# Nanobody recognition of a Methanocella DUF3108 protein

The target was a DUF3108 domain-containing protein from Methanocella, and the sequence used may represent a single domain of it. Its site combined hydrophobic strand residues with a short helical segment and several largely polar loops. The binder was a 124-residue nanobody (VHH). All structures and binding outcomes described here came from computation, and none was measured.

Target sequence: MLASGCVSGMQGSPYANATPGKKLYDLGNASQWAYAVNMSANETSSEWNMTVHNYAGSPRHMVIHTSGNGMDIIYDVWWNQTTYRVERMHANGSIGDYYQDHDVSPLQIQTLPDTGLNYYFVPFQPIRTVTARGPDGSMANLTVYAATDNQGFTVAYWIHPAVPVPAKILMSTRDFNITMMLTDYKQGPPLPPI

Starting nanobody: QVQLVESGGGLVQAGGSLRLSCAASERISSNYLMGWFRQAPGKEREFVAAISWRGDLTDYADSVKGRFTISRDNNKNTISLQMNSLKPEDTAVYYCAAGFPFLGTYYDGFVTHWGQGTQVTVSS

This is the structural model for those sequences.
């Protein structure tokens, strides 16, 4: 029995019964990474940072620190390394004066910015190639993969051949855009369990 | 642009019931949550209840769990909040909310669409 991190939330999407597509990255190849996150919607724009420490174990364990824009939250995520599904999640921290310390419900899990888990098995299509400078200063072709559901929700990944996690992630509808830009990463196996 | 319209507020005696409704002007994306927040006089706006696009997952604030039920009518782009066993502390303006809440939380700063609000007053 698999719960696709928020399985119930994904059952209504066009990908709920789809055969998983090409695996675009492997979180077993990265020990930590960071994104700058930008969200824009009709009347608001927000920015924050997301740092991930990826720990070995069964289940695997990520610690995600979200900071900026009045936020300072630590998420602990326990996930299955074979299925890429979240088994448990805990949130501890604050947004402004709002404090939380609780296990995250299945409904709330589906609302997270993509941690590399939410759309891992979505049948993305390559849509274009762009040239970008890699971490060693050399130019490389990134392949942009995208999928759009029948409601107009798009997820797109920029995949760099030398980078173990997506270099850029876009999640968008008519009403909002979320862009996640990779700002740091370390290749290697997951960190020793804590 | 999605617009949300609440109805069903009013005055009710403690222990009574009310049903709020919220209609969206167009079909909401499958990745949106819909829900309710409330704001009592002099207090911060707080989460009340949320429901998934399919209607199969719900979540509630601890203060209303067991008394309030959120539901969704997929045919009419409508959510409802059945409020039973109302208490004076449930008095507030209730706001319908829709959007893509982030970060495993129901912080109202991430809501992208708000209704205008409907007053619920619970007298003792």
């Amino acid at each position: 029995m698999l719960a696709s991190g928020c399985v119930s939330g994904m059952q209504g999407s066009p990908y709920a019964n789809a055969t998983p597509g090409k695996k675009l990255y492997d979180l077993g190849n990265a020990s930590q990474w960071a994104y700058a996150v930008n969200m824009s919607a009709n009347e608001t724009s927000s920015e924050w940072n997301m740092t991930v420490h990826n720990y070995a174990g069964s289940p695997r364990h990520m610690v995600i620190h979200t900071s900026g824009n009045g936020m300072d939250i630590i998420y602990d995520v326990w996930w299955n390394q074979t299925t890429y599904r979240v088994e448990r999640m805990h949130a501890n921290g604050s947004i402004g004066d709002y404090y939380q310390d609780h296990d995250v419900s299945p409904l709330q899990i589906q609302t997270l910015p993509d941690t590399g888990l939410n759309y891992y098995f979505v049948p993305f299509q390559p849509i274009r190639t762009v040239t970008a400078r890699g971490p060693d200063g050399s130019m490389a072709n990134l392949t942009v993969y995208a999928a759009t559901d029948n409601q107009g929700f798009t997820v797109a990944y920029w995949i760099h051949p030398a980078v173990p996690v997506p270099a850029k992630i876009l999640m968008s509808t008519r009403d909002f855009n979320i862009t996640m830009m990779l700002t740091d990463y370390k290749q290697g196996p997951p960190l020793p369990p804590i | 642009q999605v617009q949300l319209v609440e109805s069903g507020g009013g005055l009710v005696q403690a222990g009574g019931s009310l049903r709020l409704s919220c209609a969206a002007s167009e079909r909401i994306s499958s990745n949106y949550l819909m829900g309710w927040f409330r704001q009592a006089p002099g207090k911060e706006r707080e989460f009340v209840a949320a429901i998934s696009w399919r209607g199969d997952l719900t979540d509630y604030a601890d203060s209303v769990k067991g008394r309030f039920t959120i539901s969704r009518d997929n045919n009419k782009n409508t959510i409802s909040l059945q409020m039973n066993s109302l208490k004076p502390e449930d008095t507030a303006v209730y706001y319908c909310a829709a959007g893509f809440p982030f970060l495993g939380t129901y912080y109202d700063g991430f809501v992208t669409h708000w209704g205008q609000g409907t007053q619920v007053t619970v007298s003792s």

Residues were numbered sequentially along each chain, not by an antibody scheme. Every mutation was in the nanobody, and each candidate was built from and compared with the current lead, initially the starting design.

## The hydrophobic patch and its polar rim

The first candidate, S29Y/L57S/L103W, underperformed in silico. In CDR3, L103 had rested against the target's T66, M71, Y75 and P113, while L57 in CDR2 had covered target P106 and L107. Tryptophan may have been too large for the first site and serine too small for the second, but without a reliable model of the complex neither idea could be checked.

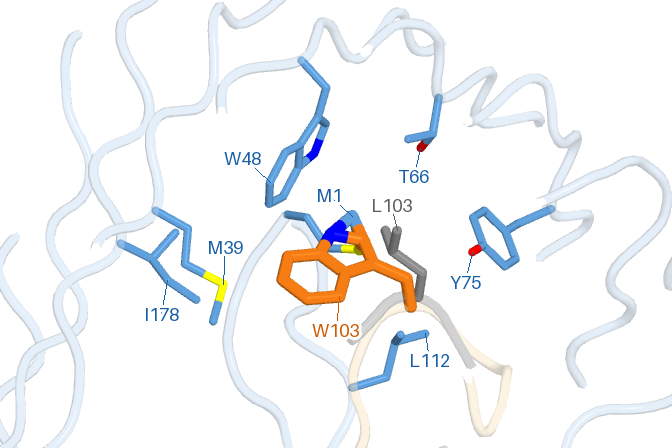
L103W is shown near target W48, T66 and Y75, with the old side chain in gray, the new one in orange and target residues in blue. The close-ups each come from a single predicted structure, whose polar contacts are dashed; the text counts only contacts that most of the models share.

E26L/N31S/Y106I was expected to reduce affinity. Nanobody E26 had formed a salt bridge with target R174, N31 had hydrogen-bonded to target D149, and Y106 had leaned on target Q108. Leucine could not supply the charge, and serine had less reach than asparagine, although the new placement was too uncertain to single out a cause.

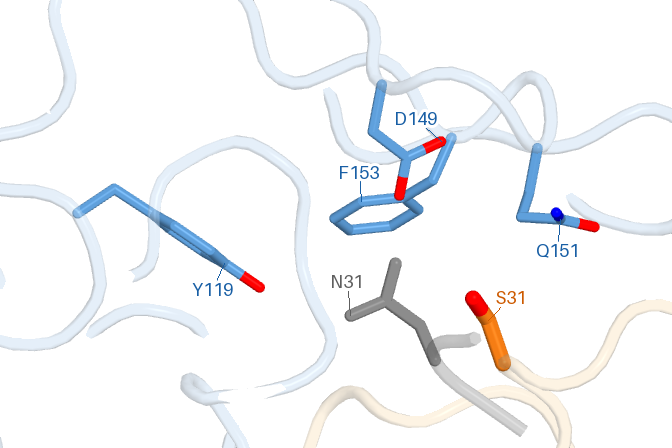
N31S is shown beside target D149, Q151 and F153, with the variant overlaid on the earlier pose.

For A50N/Y107L/F110M, the predicted effect was strongly negative. Nanobody Y107 and F110 had both contacted target I95, with F110 also reaching target W48 and M71. No dependable pose emerged. Removing both rings may have loosened this cluster, or asparagine may have been a poor neighbor for target L107.

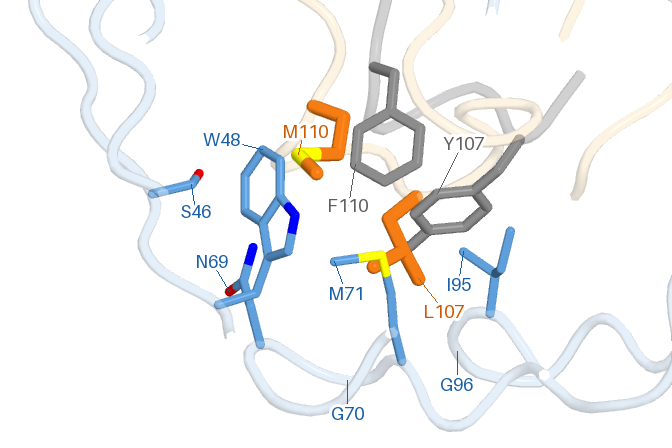
F110M and Y107L are shown near target W48, M71 and I95.

## The CDR3 backbone and flanking loops

G104Y alone was predicted to destabilize the complex. The glycine had hydrogen-bonded through its backbone to target Q108. Glycine permits close approach and unusual backbone angles, so tyrosine probably crowded the site or strained the loop, though its binding mode remained unresolved.

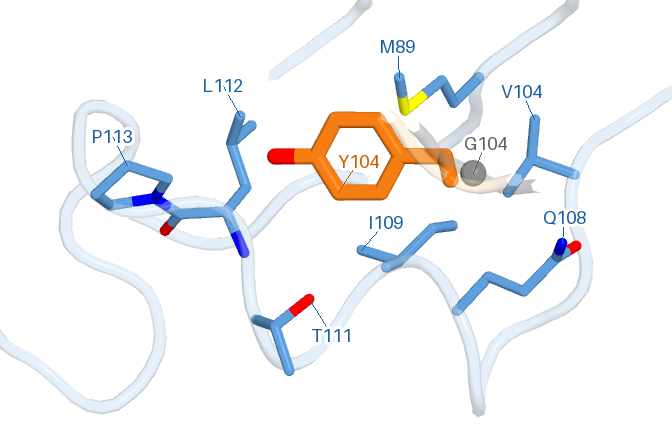
G104Y is shown among target V104, Q108, T111 and L112.

E26Q/I51V/D56Q came out behind in the prediction and could not be placed with confidence. Nanobody I51 had only grazed the target, and D56 had made no lasting contact. Neutralizing the partner of target R174 was the most visible change, but effects on CDR2 shape were also possible.

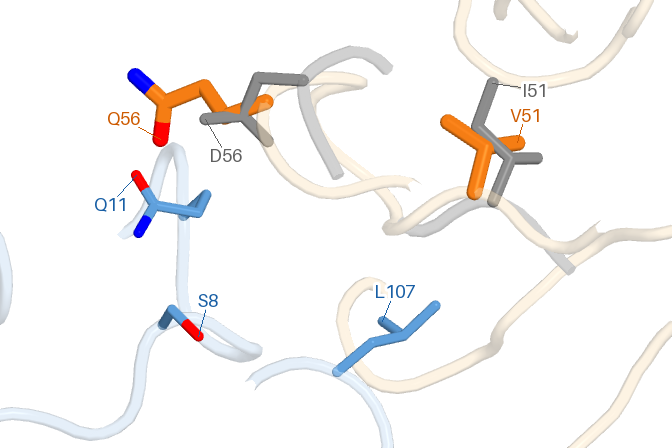
D56Q and I51V are shown with target S8, Q11 and L107.

E26S/F100N/Y106L underperformed by a wide margin in silico. Nanobody F100 had lain against target F176 and I178, a nonpolar surface for which asparagine seemed poorly suited. The candidate, whose pose was uncertain, also gave up the charge at 26 and the ring beside target Q108.

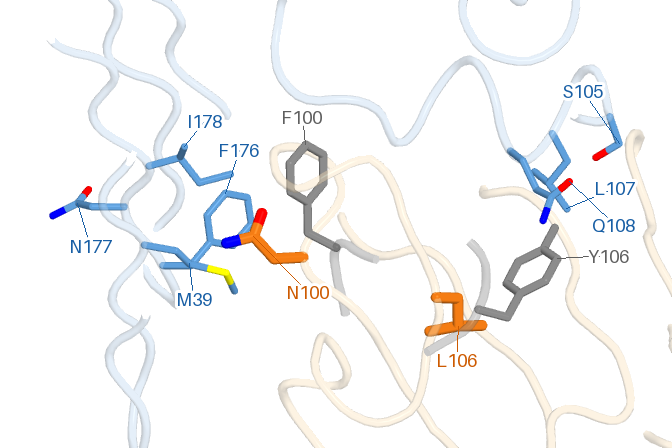
F100N and Y106L are overlaid on the earlier pose near target Q108, F176 and I178.

The predicted effect of N31H/D59M/F100L was negative, again with no trustworthy pose. Leucine kept position 100 hydrophobic but lacked a flat aromatic face. Methionine was also a poor substitute for the hydrogen bond from nanobody D59 to target S105, and histidine altered the partner of target D149.

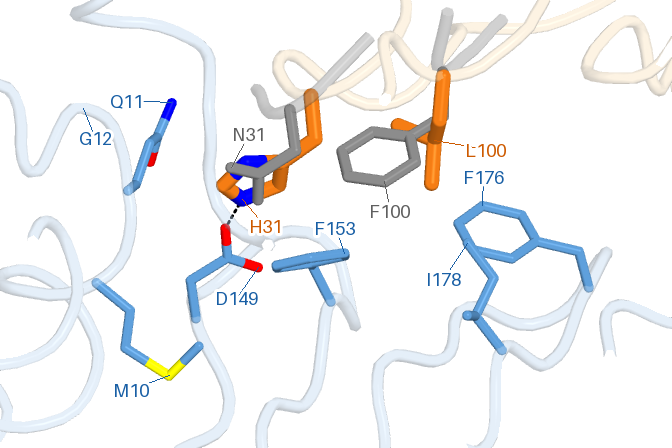
N31H and F100L are shown with target D149, F153, F176 and I178.

S29Y/L103G/T112H was expected to reduce affinity. Glycine removed the side chain that had filled the space by target M71, Y75 and P113, plausibly leaving a cavity. Nanobody S29 had scarcely met the target, and T112 had touched target A41. No firm pose was available to separate these effects.

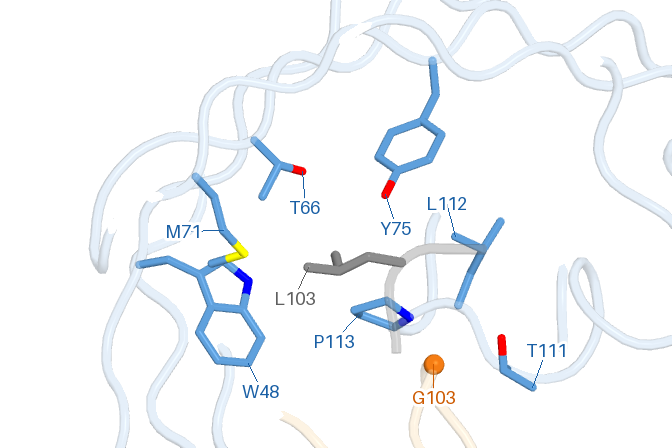
L103G is overlaid on the earlier pose beside target M71, Y75 and P113.

## The surface around target Y75 and T111

P101F/L103V/T112H outperformed the starting design in silico and became the current lead. Nanobody F101 retained the backbone hydrogen bond to target T111. V103 kept its own to target Y75 and now packed against that residue and target V104 and L112. H112 added a backbone bond to target N42, while nanobody Y32 lost its bond to target D175. Replacing proline may have let CDR3 settle differently, but no mutation could be credited individually.

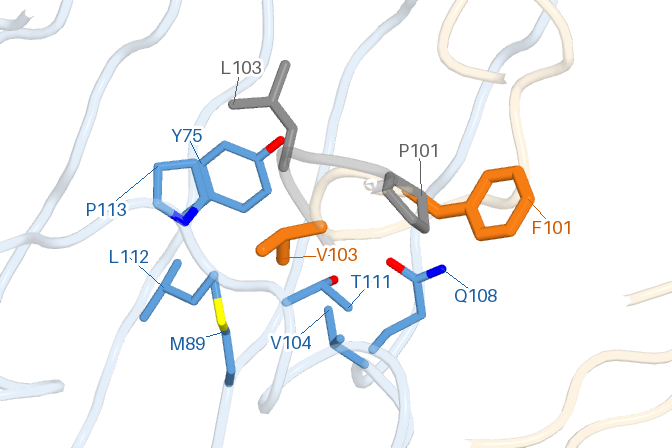
L103V and P101F are shown with target Y75, V104, T111 and L112.

F100H on its own was predicted to destabilize the complex severely, and it yielded no convincing pose. Histidine kept a ring but made it smaller and more polar. Together with the asparagine and leucine candidates, this suggested that target F176 and I178 were best matched by a large, nonpolar aromatic group.

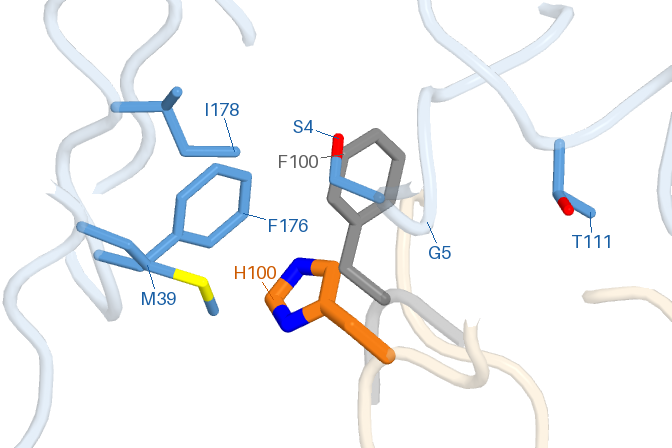
F100H is shown near target M39, F176 and I178.

S30Y/R54P/Y107R came out about level with the current lead in the prediction and was not retained. In a shifted pose, nanobody Y30 kept the hydrogen bond to target D149 and reached target P14, and R107 formed a salt bridge with target D97. However, R107 no longer covered target I95, P54 lost the contact with target G12, and CDR1 drew away from target F176. Gains and losses apparently cancelled.

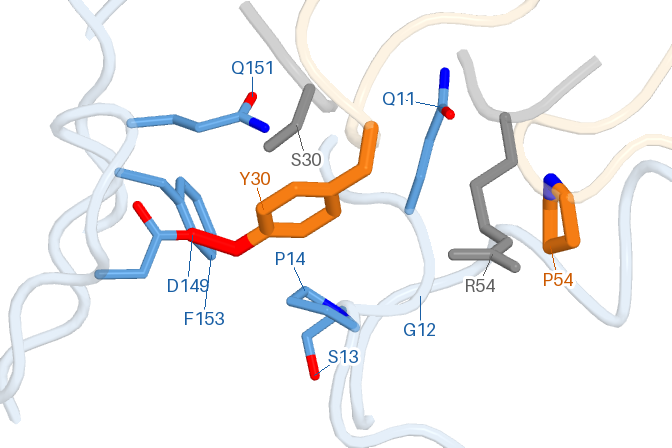
S30Y and R54P are shown with target G12, P14, D149 and Q151.

The single mutation V103F was expected to enhance affinity and was carried forward. Where valine had touched target Y75, V104 and L112, phenylalanine reached target W48, M71 and P113. It preserved the bond to target Y75 and added a main-chain hydrogen bond with target T111. The ring probably filled this hydrophobic recess more completely, while the earlier tryptophan candidate hinted at a size limit.

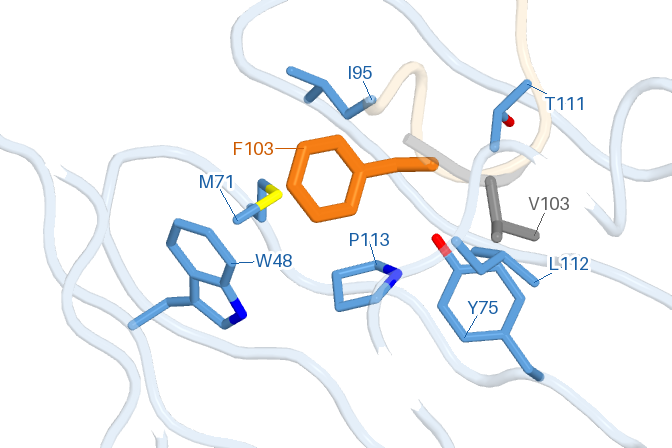
V103F is shown among target W48, M71, Y75 and P113.

## The CDR1 and CDR2 edge

S29D/Y32G/L57F came out far behind in the prediction. Glycine eliminated the hydrogen bond from nanobody Y32 to target D175, which had returned in the current lead, and may have loosened CDR1. Aspartate added charge to that loop, and phenylalanine added bulk against target P106 and L107. Lacking a settled pose, these explanations remained tentative.

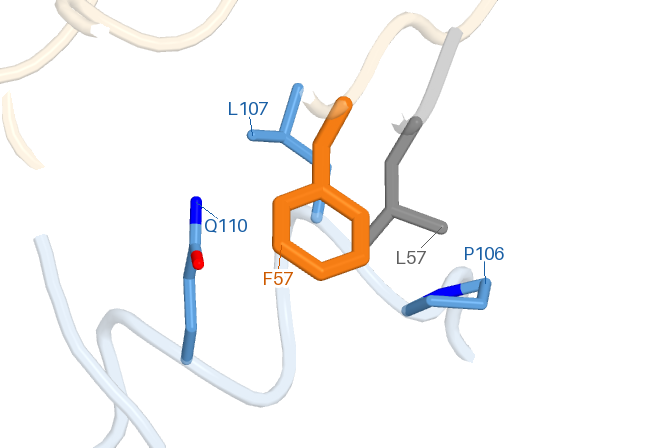
L57F is shown beside target P106, L107 and Q110.

For S29F/S30Q/W53R, the predicted effect was positive, making this the current lead. Nanobody W53 had spread over target Q11, G12 and Q151, whereas R53 hydrogen-bonded to Q11. Nanobody R27 gained a salt bridge with target D175, and Y32 regained target F176. Arginine may have suited this polar edge. F29 made no persistent contact and Q30 lost serine's bond to target D149, so the contacts did not reveal any benefit from those two.

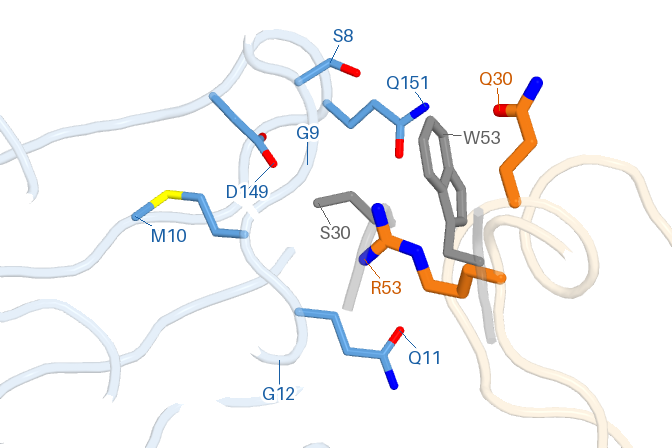
W53R and S30Q are shown with target Q11, G12, D149 and Q151.

## The helical segment and target I95

S52Y/F102L/Y106F was expected to reduce affinity sharply, and its placement was unreliable. Nanobody S52 had sat at the fringe of target L107 and Q110, where tyrosine may not have fitted. F102 had lain against target T111, and Y106F removed a hydroxyl near target Q108.

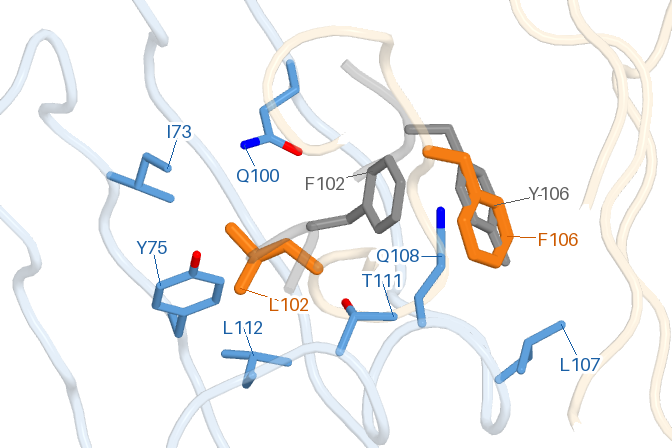
F102L and Y106F are overlaid on the earlier pose near target L107, Q108 and T111.

G99F/F102L/F110L was predicted to stabilize the complex and replaced the current lead. Nanobody L102 preserved the packing and main-chain bond with target T111, and L110 still covered target I95. F99, like the glycine, had no stable target contact, but nanobody F101 now reached target M171 and S52 met target L107. The gain may therefore have come indirectly, through loop shape. Because F102L was tolerated here, the preceding setback more likely involved S52Y or Y106F.

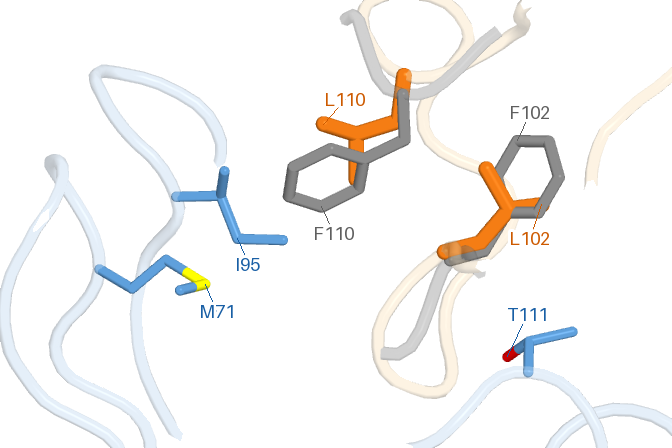
F102L and F110L are shown with target M71, I95 and T111.

## The interface as a whole

That candidate was the best overall. It carried S29F/S30Q/W53R/G99F/P101F/F102L/L103F/F110L/T112H, came out far ahead of the starting design in the prediction, and had a confidently modelled interface.

Final nanobody: QVQLVESGGGLVQAGGSLRLSCAASERIFQNYLMGWFRQAPGKEREFVAAISRRGDLTDYADSVKGRFTISRDNNKNTISLQMNSLKPEDTAVYYCAAFFFLFGTYYDGLVHHWGQGTQVTVSS

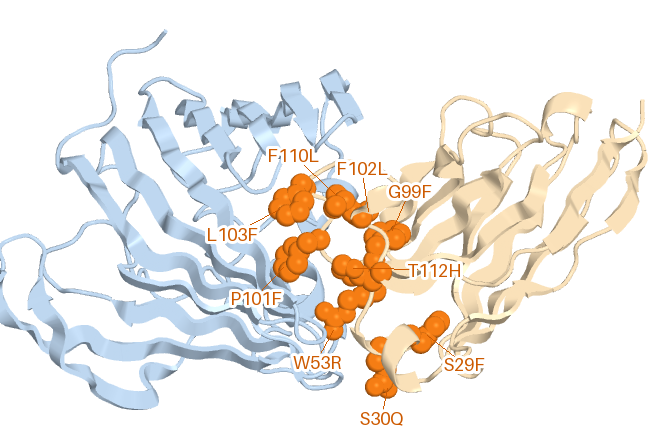
The whole final complex is shown with the target in pale blue, the nanobody in pale orange and the side chains that differ from the start as orange spheres.

The predictions favored a hydrophobic CDR3 secured by backbone hydrogen bonds to target Y75 and T111. Single mutations gave the clearest evidence, supporting phenylalanine at nanobody position 100 against target F176, phenylalanine at 103 against target W48, M71 and P113, and glycine at 104. Nanobody F101 extended the packing to target M39, M171 and I178, while leucine sufficed at 102 and 110.

Around this core, the favored design placed L33, L57 and small residues at 50 and 52 against target L107, and Y106 against target Q108. Its polar side chains matched the rim: R27 and Y32 paired with target D175, R53 with target D149, and D59 with target S105.

The predictions argued against a polar residue at nanobody position 100 and a bulky one at 104. Less certainly, because these changes came in combinations, they disfavored glycine or tryptophan at 103, bulk at 52, and the replacement of E26, Y32, L57 or Y106.